# Side-chain swaps in a nanobody against an RNA-binding protein

The starting design is a 120-residue nanobody (VHH) that sits with its CDR3 loop stretched along the N-terminal strand of its target, an RNA-binding protein or possibly one domain of it. All structures and binding effects described here come from computation, and none has been measured in the laboratory.

Target sequence: MTERVLQVAVEQQYFHAMLSGEKTEEYREANQYWTRRLDGREFDKVVITLGYPSKTDMKRRLEMPFTGISRKTIRHPHFGEKDLEVFAINIAPREQWTHDPALTHKKA

Starting design: DVQLVESGGGLVQPGGSLRLSCAASGDTSGIYYMGWYRQAPGKQRELVATILGRTGTRYADSVKGRFTISRDNAKNTVYLQMNSLRPEDTAVYYCNAETYLSDVELERYWGQGTLVTVSS

Here is the predicted structure of the unmutated complex.
């Protein structure tokens, strides 16, 4: 059995916002680097990591079905930038997650 | 393409031991991570142990000191020695291997699983 997995790292505030359900999309700039990796691509799973944890640190990982990537335009006011095109990686609803770090702490 | 075949599961009494094996075949040259997961009924699949290279072993806290992962590089086989088994270790055990296709894409392989039942 084989799965294709998109794995991306995020900072703490975004990781926690996904846990709370406030954040339903994760953005990457639609530059040449991300276009090669994301444009027109399909995956089986998305893994979100808090930074770059070891493989055994299951508290710092979310895993969910891949449910799509869309293109969006956003604005960067802090740098006087023009509108920025991004890939928006969909964050599946928490009830659909295949790994939820809150469940790894239950005592036997 | 990679195929993983687990063996060594069975019924054992509490305090007993089992040794699981996972044989990898196919295009194994790109595999650096192999490991064991387990899934009990109604629970999410959880990591048990991983091995990177020959000596880069890591364990879930629930199995430290009782389980040992090892690798025979000549045979592309990974082992899980399970000692001091408890009823809570009852699960289907899955072998896993991973290959990076890019810095953000993994190809993840799973075996069919082997059942371990720990019961009086």
């Amino acid at each position: 059995m084989t799965e294709r997995v998109l794995q991306v790292a995020v900072e703490q505030q975004y990781f926690h916002a996904m846990l709370s359900g406030e954040k339903t999309e994760e953005y990457r700039e639609a530059n040449q680097y991300w276009t090669r990796r994301l444009d027109g691509r399909e995956f089986d799973k998305v893994v979100i990591t808090l930074g770059y944890p070891s493989k055994t640190d299951m508290k710092r990982r979310l895993e969910m079905p891949f449910t799509g990537i869309s293109r969006k335009t956003i604005r960067h006011p802090h740098f006087g930038e023009k509108d920025l095109e991004v890939f928006a990686i969909n964050i599946a609803p928490r009830e659909q997650w295949t790994h939820d770090p809150a469940l790894t702490h239950k005592k036997a | 393409d990679v195929q993983l075949v687990e063996s060594g599961g069975g019924l054992v009494q509490p305090g007993g031991s089992l040794r699981l094996s996972c044989a990898a075949s196919g295009d194994t040259s790109g595999i650096y991570y192999m490991g064991w997961y387990r899934q009990a009924p109604g629970k999410q699949r959880e990591l048990v142990a991983t091995i990177l290279g020959r000596t880069g072993t890591r364990y879930a806290d629930s199995v430290k000191g009782r389980f040992t992962i090892s690798r025979d590089n000549a045979k592309n086989t990974v082992y899980l020695q399970m000692n001091s088994l408890r009823p809570e270790d009852t699960a289907v055990y899955y072998c896993n291997a991973e290959t990076y296709l890019s810095d953000v894409e993994l190809e993840r392989y799973w075996g069919q699983g082997t059942l371990v039942t720990v019961s009086s």

Numbering is sequential along each chain and follows no antibody scheme. The binder's Val104, Leu106, Arg108 and Trp110 form backbone hydrogen bonds with the target's Gln7, Val5, Glu3 and Met1, respectively, like neighboring strands of a sheet. Around this pairing, the binder's Asp103, Glu105 and Glu107 meet target arginines, and its Arg108 meets target glutamates. Elsewhere, the binder's Tyr33, Leu47, Arg58 and Glu98 contact the target loop around Lys55, while its Gln44 reaches the target's His99 and Asp100. Every mutant is made from the running best, which is initially the starting design.

Mutant 1. Relative to the running best, L106Y makes the nanobody a better predicted binder of the target. In the middle of the paired CDR3 stretch, Tyr106 keeps the leucine's backbone hydrogen bond to the target's Val5 and its packing on Val5 and Gln7. The binder's Arg108 also gains packing on the target's Glu3. The broad aromatic ring may cover the strand more fully, although the unchanged partners at position 106 do not establish this. The mutant becomes the running best.

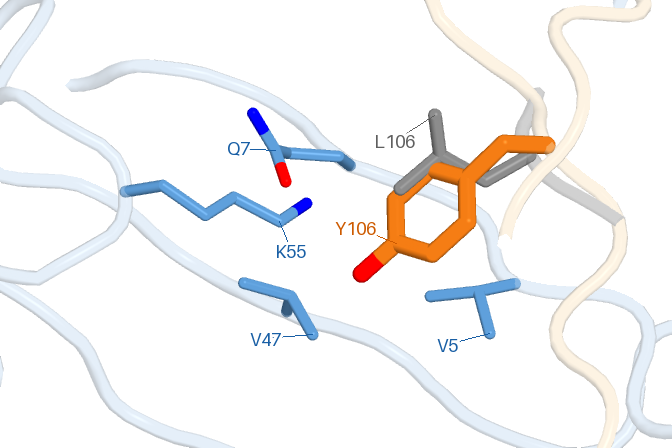
L106Y beside the target's Val5, Gln7, Val47 and Lys55, with the old side chain in gray, the new one in orange and target residues in blue. Here and below, any dashes link polar atoms that lie close in one sampled model; the text counts only contacts that most of the models share.

Mutant 2. Judged against the running best, the variant with R58L, Y106L and Y109Q has a far looser predicted hold on the target. In CDR2, Leu58 packs on the target's Thr56 as the arginine did, and in CDR3, Leu106 keeps the tyrosine's partners. Gln109 only grazes the target's Met1 and Thr2, whereas Tyr109 rested on Thr2. The binder's Gln44 also loses its packing on the target's His99 and its hydrogen bond to the Asp100 backbone. Undoing the previous gain probably contributes, but the loss cannot be divided among the swaps, and none is kept.

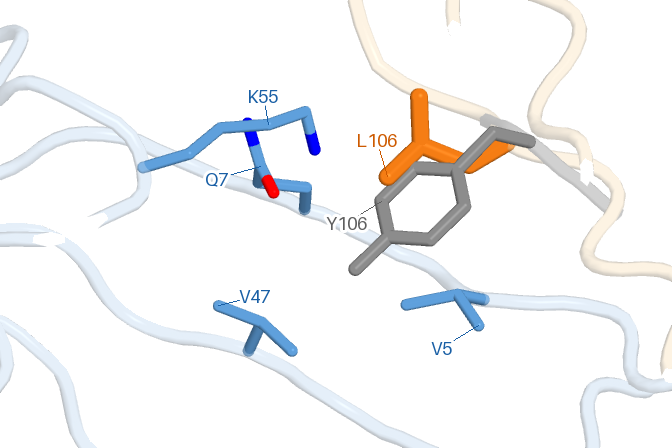
Y106L with the target's Val5, Gln7, Val47 and Lys55.

Mutant 3. Following V104A, the target is expected to be bound worse than by the running best. Val104 of CDR3 nestles against the target's Leu6 and the helical residues Trp34 and Arg37. Alanine preserves the backbone hydrogen bond to the target's Gln7 but packs only on Trp34. A lone methyl group seems too small to fill this space, so valine stays.

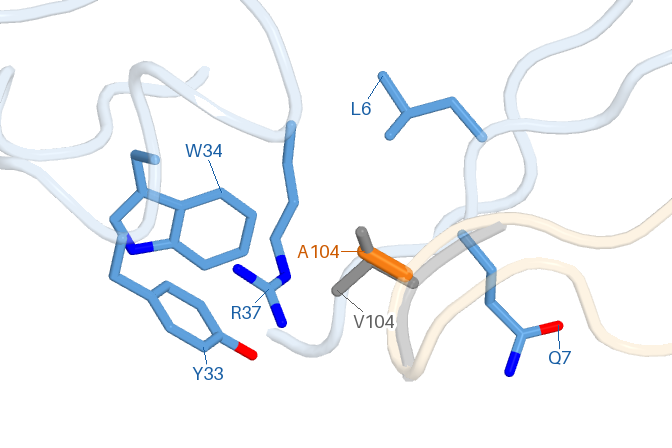
V104A with the target's Leu6, Gln7, Tyr33, Trp34 and Arg37.

Mutant 4. With E105R, predicted binding deteriorates sharply versus the running best. Glu105 of CDR3 forms salt bridges with the target's Arg4 and Arg41 and packs on Arg4 and Phe43. Arginine packs on Arg41 and Phe43, but it loses the salt bridges and brings its positive charge close to that of Arg41. Trading attraction for repulsion is the likely cause, and a new hydrogen bond from the binder's Tyr106 to the target's Gln7 does not compensate. Glutamate stays.

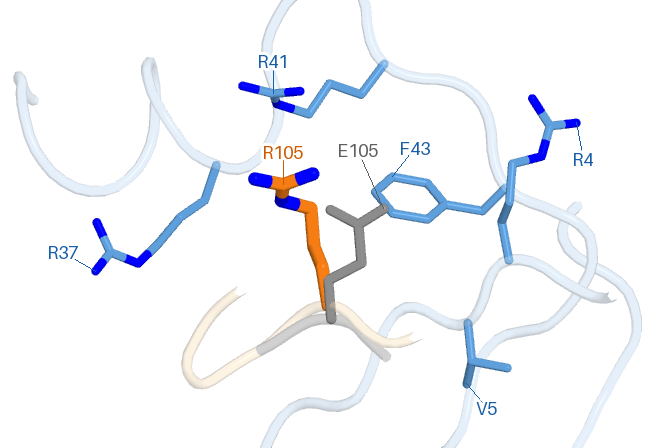
E105R with the target's Arg4, Val5, Arg37, Arg41 and Phe43.

Mutant 5. Relative to the running best, R58E is computed to make the nanobody a better binder. Arg58 of CDR2 packed on the target's Thr56, whereas glutamate hydrogen-bonds to the backbone of the target's Lys55. The binder's Leu47 and Thr50 also come to pack on that lysine. An acidic side chain plausibly suits this lysine-bearing loop better than a basic one and lets it settle closer, although Glu58 itself forms no salt bridge. The running best now carries L106Y and R58E.

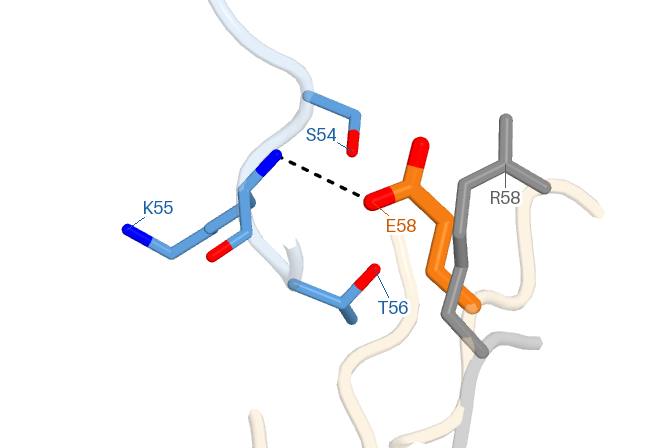
R58E with the target's Ser54, Lys55 and Thr56.

Mutant 6. Judged against the running best, the variant with G53S, D103E and E107L has a predicted hold that is neither firmer nor looser. Position 53 of CDR2 has no lasting target contact before or after. In CDR3, Glu103 keeps the aspartate's hydrogen bond to the target's Tyr33 but loses the salt bridge to Arg37. Leu107 packs on the target's Arg4, which Glu107 only brushes in the running best. The binder's Glu58 gains a hydrogen bond to the target's Thr56, while its Leu47 and Thr50 slip off Lys55. These changes may cancel or may each matter little, and the swaps are not kept.

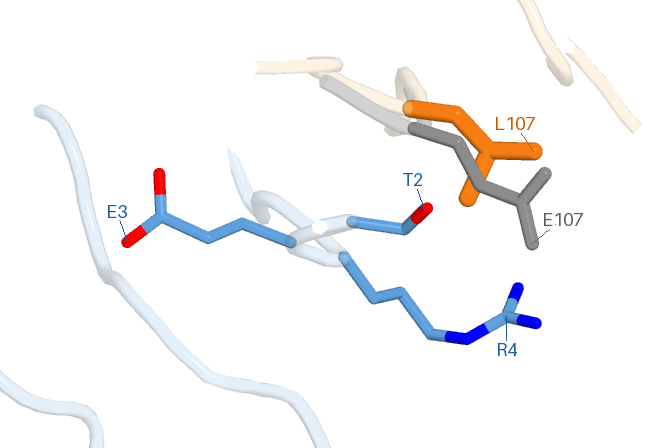
E107L with the target's Thr2, Glu3 and Arg4.

Mutant 7. Following G30S, the target is predicted to be bound about as well as by the running best. Neither glycine nor serine makes steady contact from this CDR1 position, so the added hydroxyl apparently has nothing on the target to engage. Glycine stays.

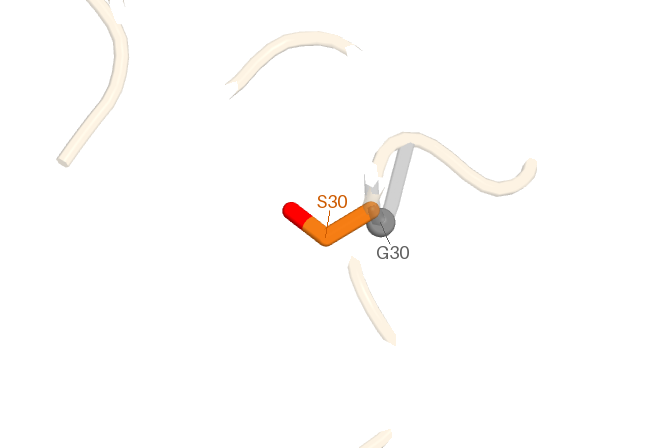
G30S, with no target residue near enough to be drawn.

Mutant 8. With V104K, computed binding deteriorates versus the running best. Lysine keeps the backbone bond to the target's Gln7 and the packing on Trp34 and Arg37, but exchanges contact with Leu6 for contact with the target's Tyr33. A long, flexible, positive side chain probably fits poorly in a compact site bordered by an arginine. Together with the alanine result, this suggests that shape matters here as well as size. Valine stays.

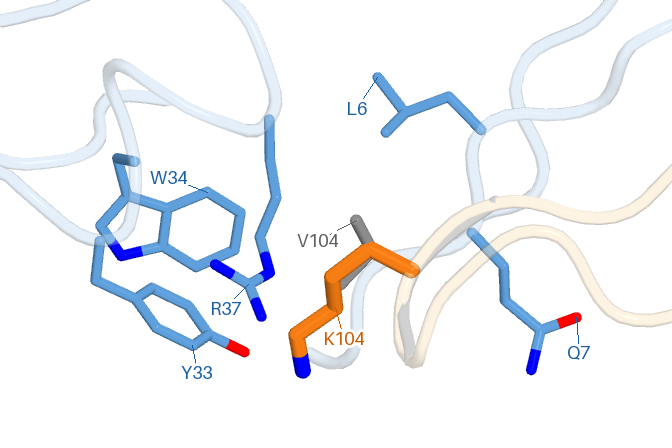
V104K with the target's Leu6, Gln7, Tyr33, Trp34 and Arg37.

Mutant 9. Relative to the running best, G53S alone leaves the nanobody an equivalent binder in the prediction. As in mutant 6, this CDR2 position makes no steady contact with the target as either residue. The small addition appears to be tolerated without helping, and it is not carried forward.

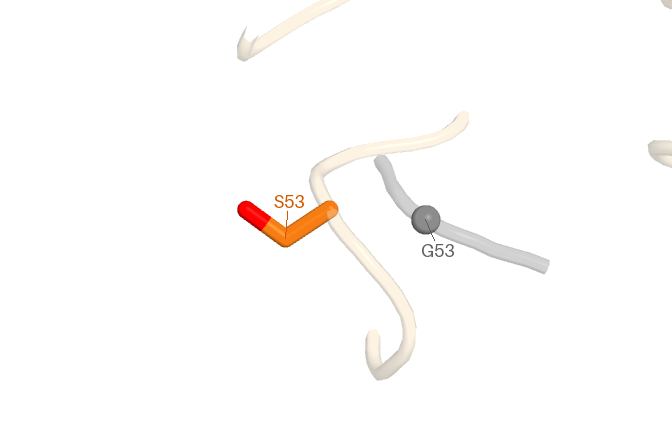
G53S, with no target residue within drawing range.

Mutant 10. Judged against the running best, the D103E variant's modelled hold on the target is essentially unchanged. The side chain is longer by a methylene group and still hydrogen-bonds to the target's Tyr33, but the salt bridge to Arg37 is gone. That bridge therefore seems dispensable, at least while the negative charge and the hydrogen bond remain. The running best keeps Asp103.

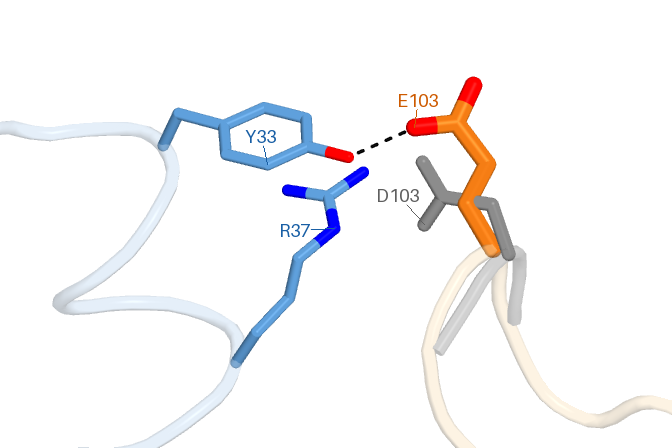
D103E with the target's Tyr33 and Arg37.

Mutant 11. Following G56S, the target is expected to be bound about as well as by the running best. The binder's position 56, in CDR2, has no consistent target contact before or after the swap. Nearby, the binder's Glu58 gains a hydrogen bond to the backbone of the target's Thr56, evidently with little benefit. The swap is not kept.

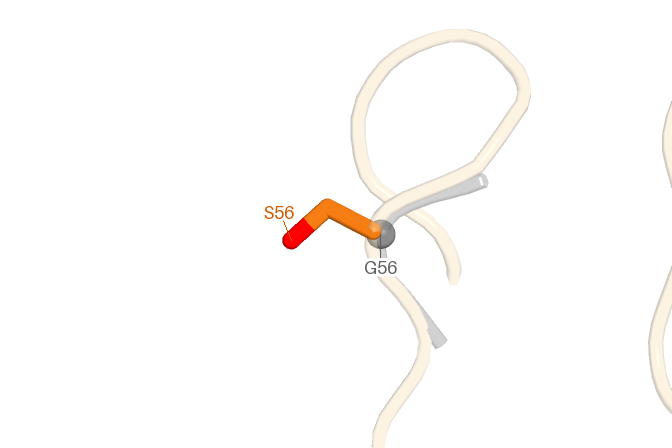
G56S, with no target residue close enough to show.

Mutant 12. With D103M, E105D and Y106N together, predicted binding falls far below that of the running best. The model cannot place this mutant on the target reliably, so its new contacts are unknown. Chemically, methionine removes the acid that met the target's Tyr33 and Arg37, aspartate shortens the reach toward Arg4 and Arg41, and asparagine replaces the ring over Val5 and Gln7 with a small polar group. Any of these could weaken the CDR3 pairing, and none can be singled out. All are discarded.

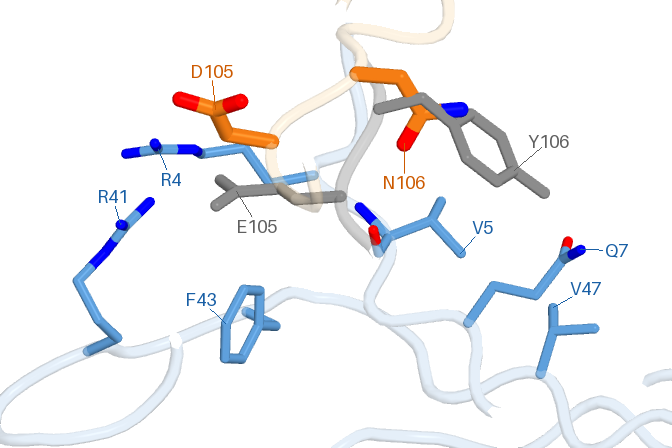
E105D and Y106N, with the variant laid onto the earlier design's pose, beside the target's Arg4, Val5, Gln7, Arg41, Phe43 and Val47.

Mutant 13. Relative to the running best, V104T gives an equivalent predicted binder. Threonine keeps the backbone bond to the target's Gln7 and packs on Trp34 and Arg37, though no longer on Leu6. Alanine and lysine also lost Leu6 and fared worse, so that contact alone cannot explain the series. What threonine shares with valine is a compact, uncharged, beta-branched side chain, which likely suits both the site and the extended backbone. Valine remains in the running best.

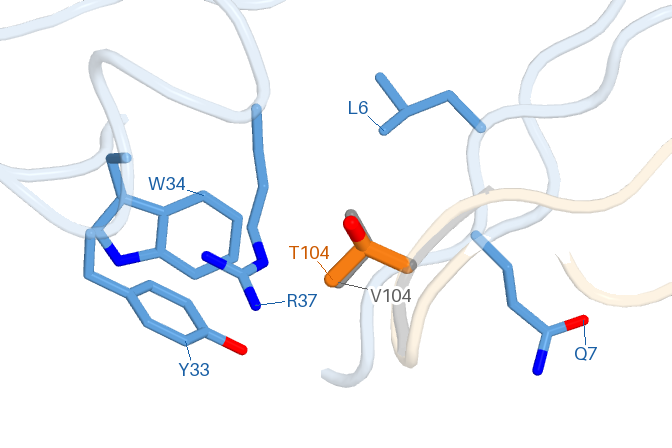
V104T with the target's Leu6, Gln7, Tyr33, Trp34 and Arg37.

Mutant 14. Judged against the running best, the Y109T variant's computed hold is neither firmer nor looser. At the end of CDR3, threonine replaces the ring's packing on the target's Thr2 with a hydrogen bond to the same residue. The binder's Arg108 stops packing on the target's Glu3. An aromatic ring thus seems unnecessary here, at least when a polar contact takes its place. Tyr109 stays.

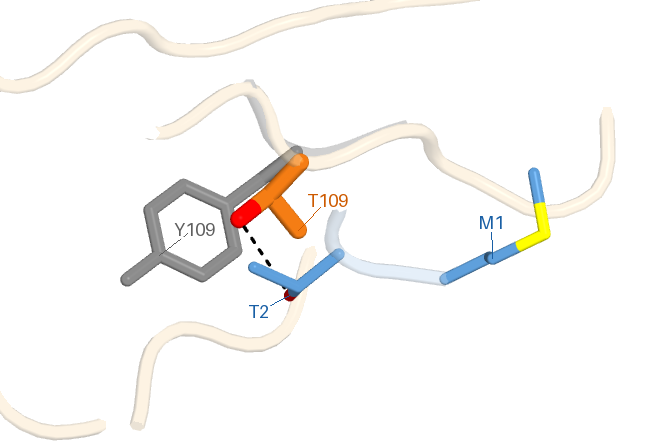
Y109T with the target's Met1 and Thr2.

Mutant 15. Following E107Q, the target is predicted to be bound much as it is by the running best. Glu107 of CDR3 only skims the target's Thr2, Glu3 and Arg4, while the neutral glutamine packs on Thr2. The binder's framework Lys43 also gains packing on the target's His105. Although Glu107 formed a salt bridge with Arg4 in the starting design, its charge appears to contribute little in the running best. The swap is not kept.

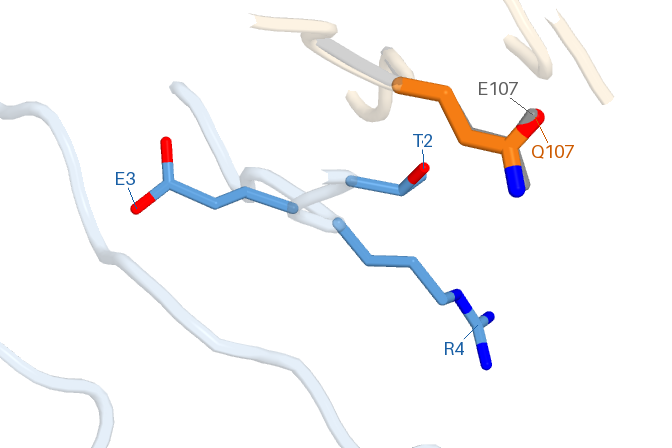
E107Q with the target's Thr2, Glu3 and Arg4.

Mutant 16. With Y32D, D103E and E107L together, predicted binding improves over the running best. Position 32 of CDR1 makes no steady target contact as either residue. This time Glu103 keeps the salt bridge to the target's Arg37 and loses the hydrogen bond to the target's Tyr33, while Leu107 again packs on Arg4. The binder's Asp1 and Tyr100 gain hydrogen bonds to the target's Thr2 and Lys55, respectively, and its Leu47 loses packing on Met58. D103E and E107L brought no gain in mutant 6, which hints at an indirect role for Y32D, perhaps through loop shape or overall charge. However, Y32D is never tested alone, and the contacts do not settle the cause. All three swaps are carried forward.

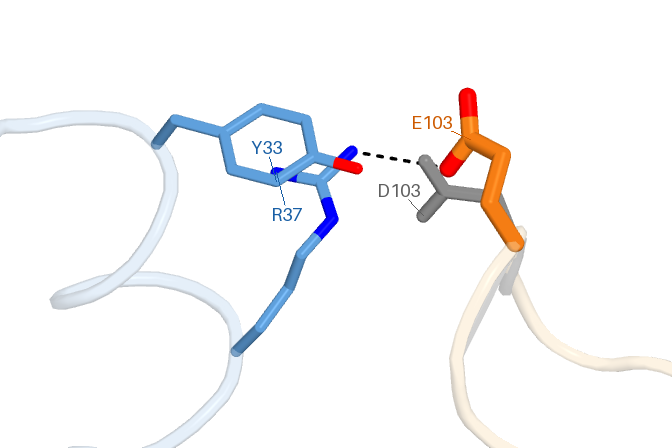
D103E with the target's Tyr33 and Arg37.

Mutant 16 is the best design overall. It differs from the start by Y32D, R58E, D103E, L106Y and E107L, is predicted to bind far better, and has a confidently modelled interface.

Final design: DVQLVESGGGLVQPGGSLRLSCAASGDTSGIDYMGWYRQAPGKQRELVATILGRTGTEYADSVKGRFTISRDNAKNTVYLQMNSLRPEDTAVYYCNAETYLSEVEYLRYWGQGTLVTVSS

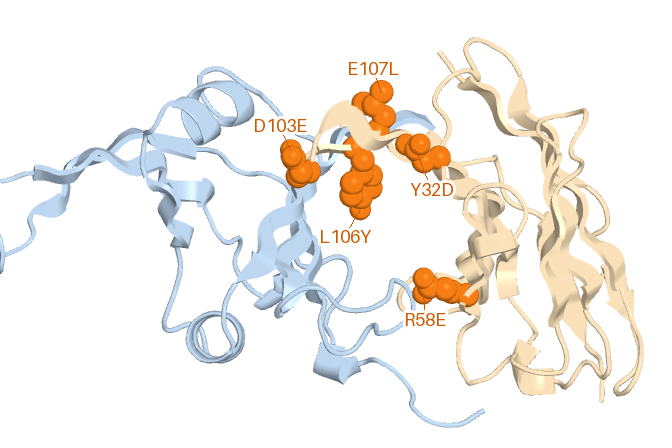
The whole final complex, with the target in pale blue, the binder in pale orange and the side chains that differ from the start as orange spheres.

For this target, the predictions favor a binder that pairs with the N-terminal strand through the backbone of its residues 104, 106, 108 and 110. Along that stretch, they favor a compact branched residue at 104, valine or threonine, against the target's Trp34 and Arg37. They also favor glutamate at 105, facing the target's Arg4 and Arg41, and tyrosine over leucine at 106, across Val5 and Gln7. At the target's Lys55 loop, glutamate is preferred to arginine at binder position 58. The binder's Gln44, Glu98, Arg108 and Trp110 also contact the target in both the starting and final models, but their side chains are never varied.

There appears to be more freedom at binder position 103, where either acid serves, at 107, which accepts glutamine or leucine, and at 109, which accepts threonine. Serine at 30, 53 or 56 offers no predicted gain, and Asp32 is supported only in combination with Glu103 and Leu107. The predictions argue against alanine or lysine at 104 and against the combined swaps of mutants 2 and 12. Among single swaps, the one to avoid most is arginine at 105, which puts a positive charge among the target's own arginines.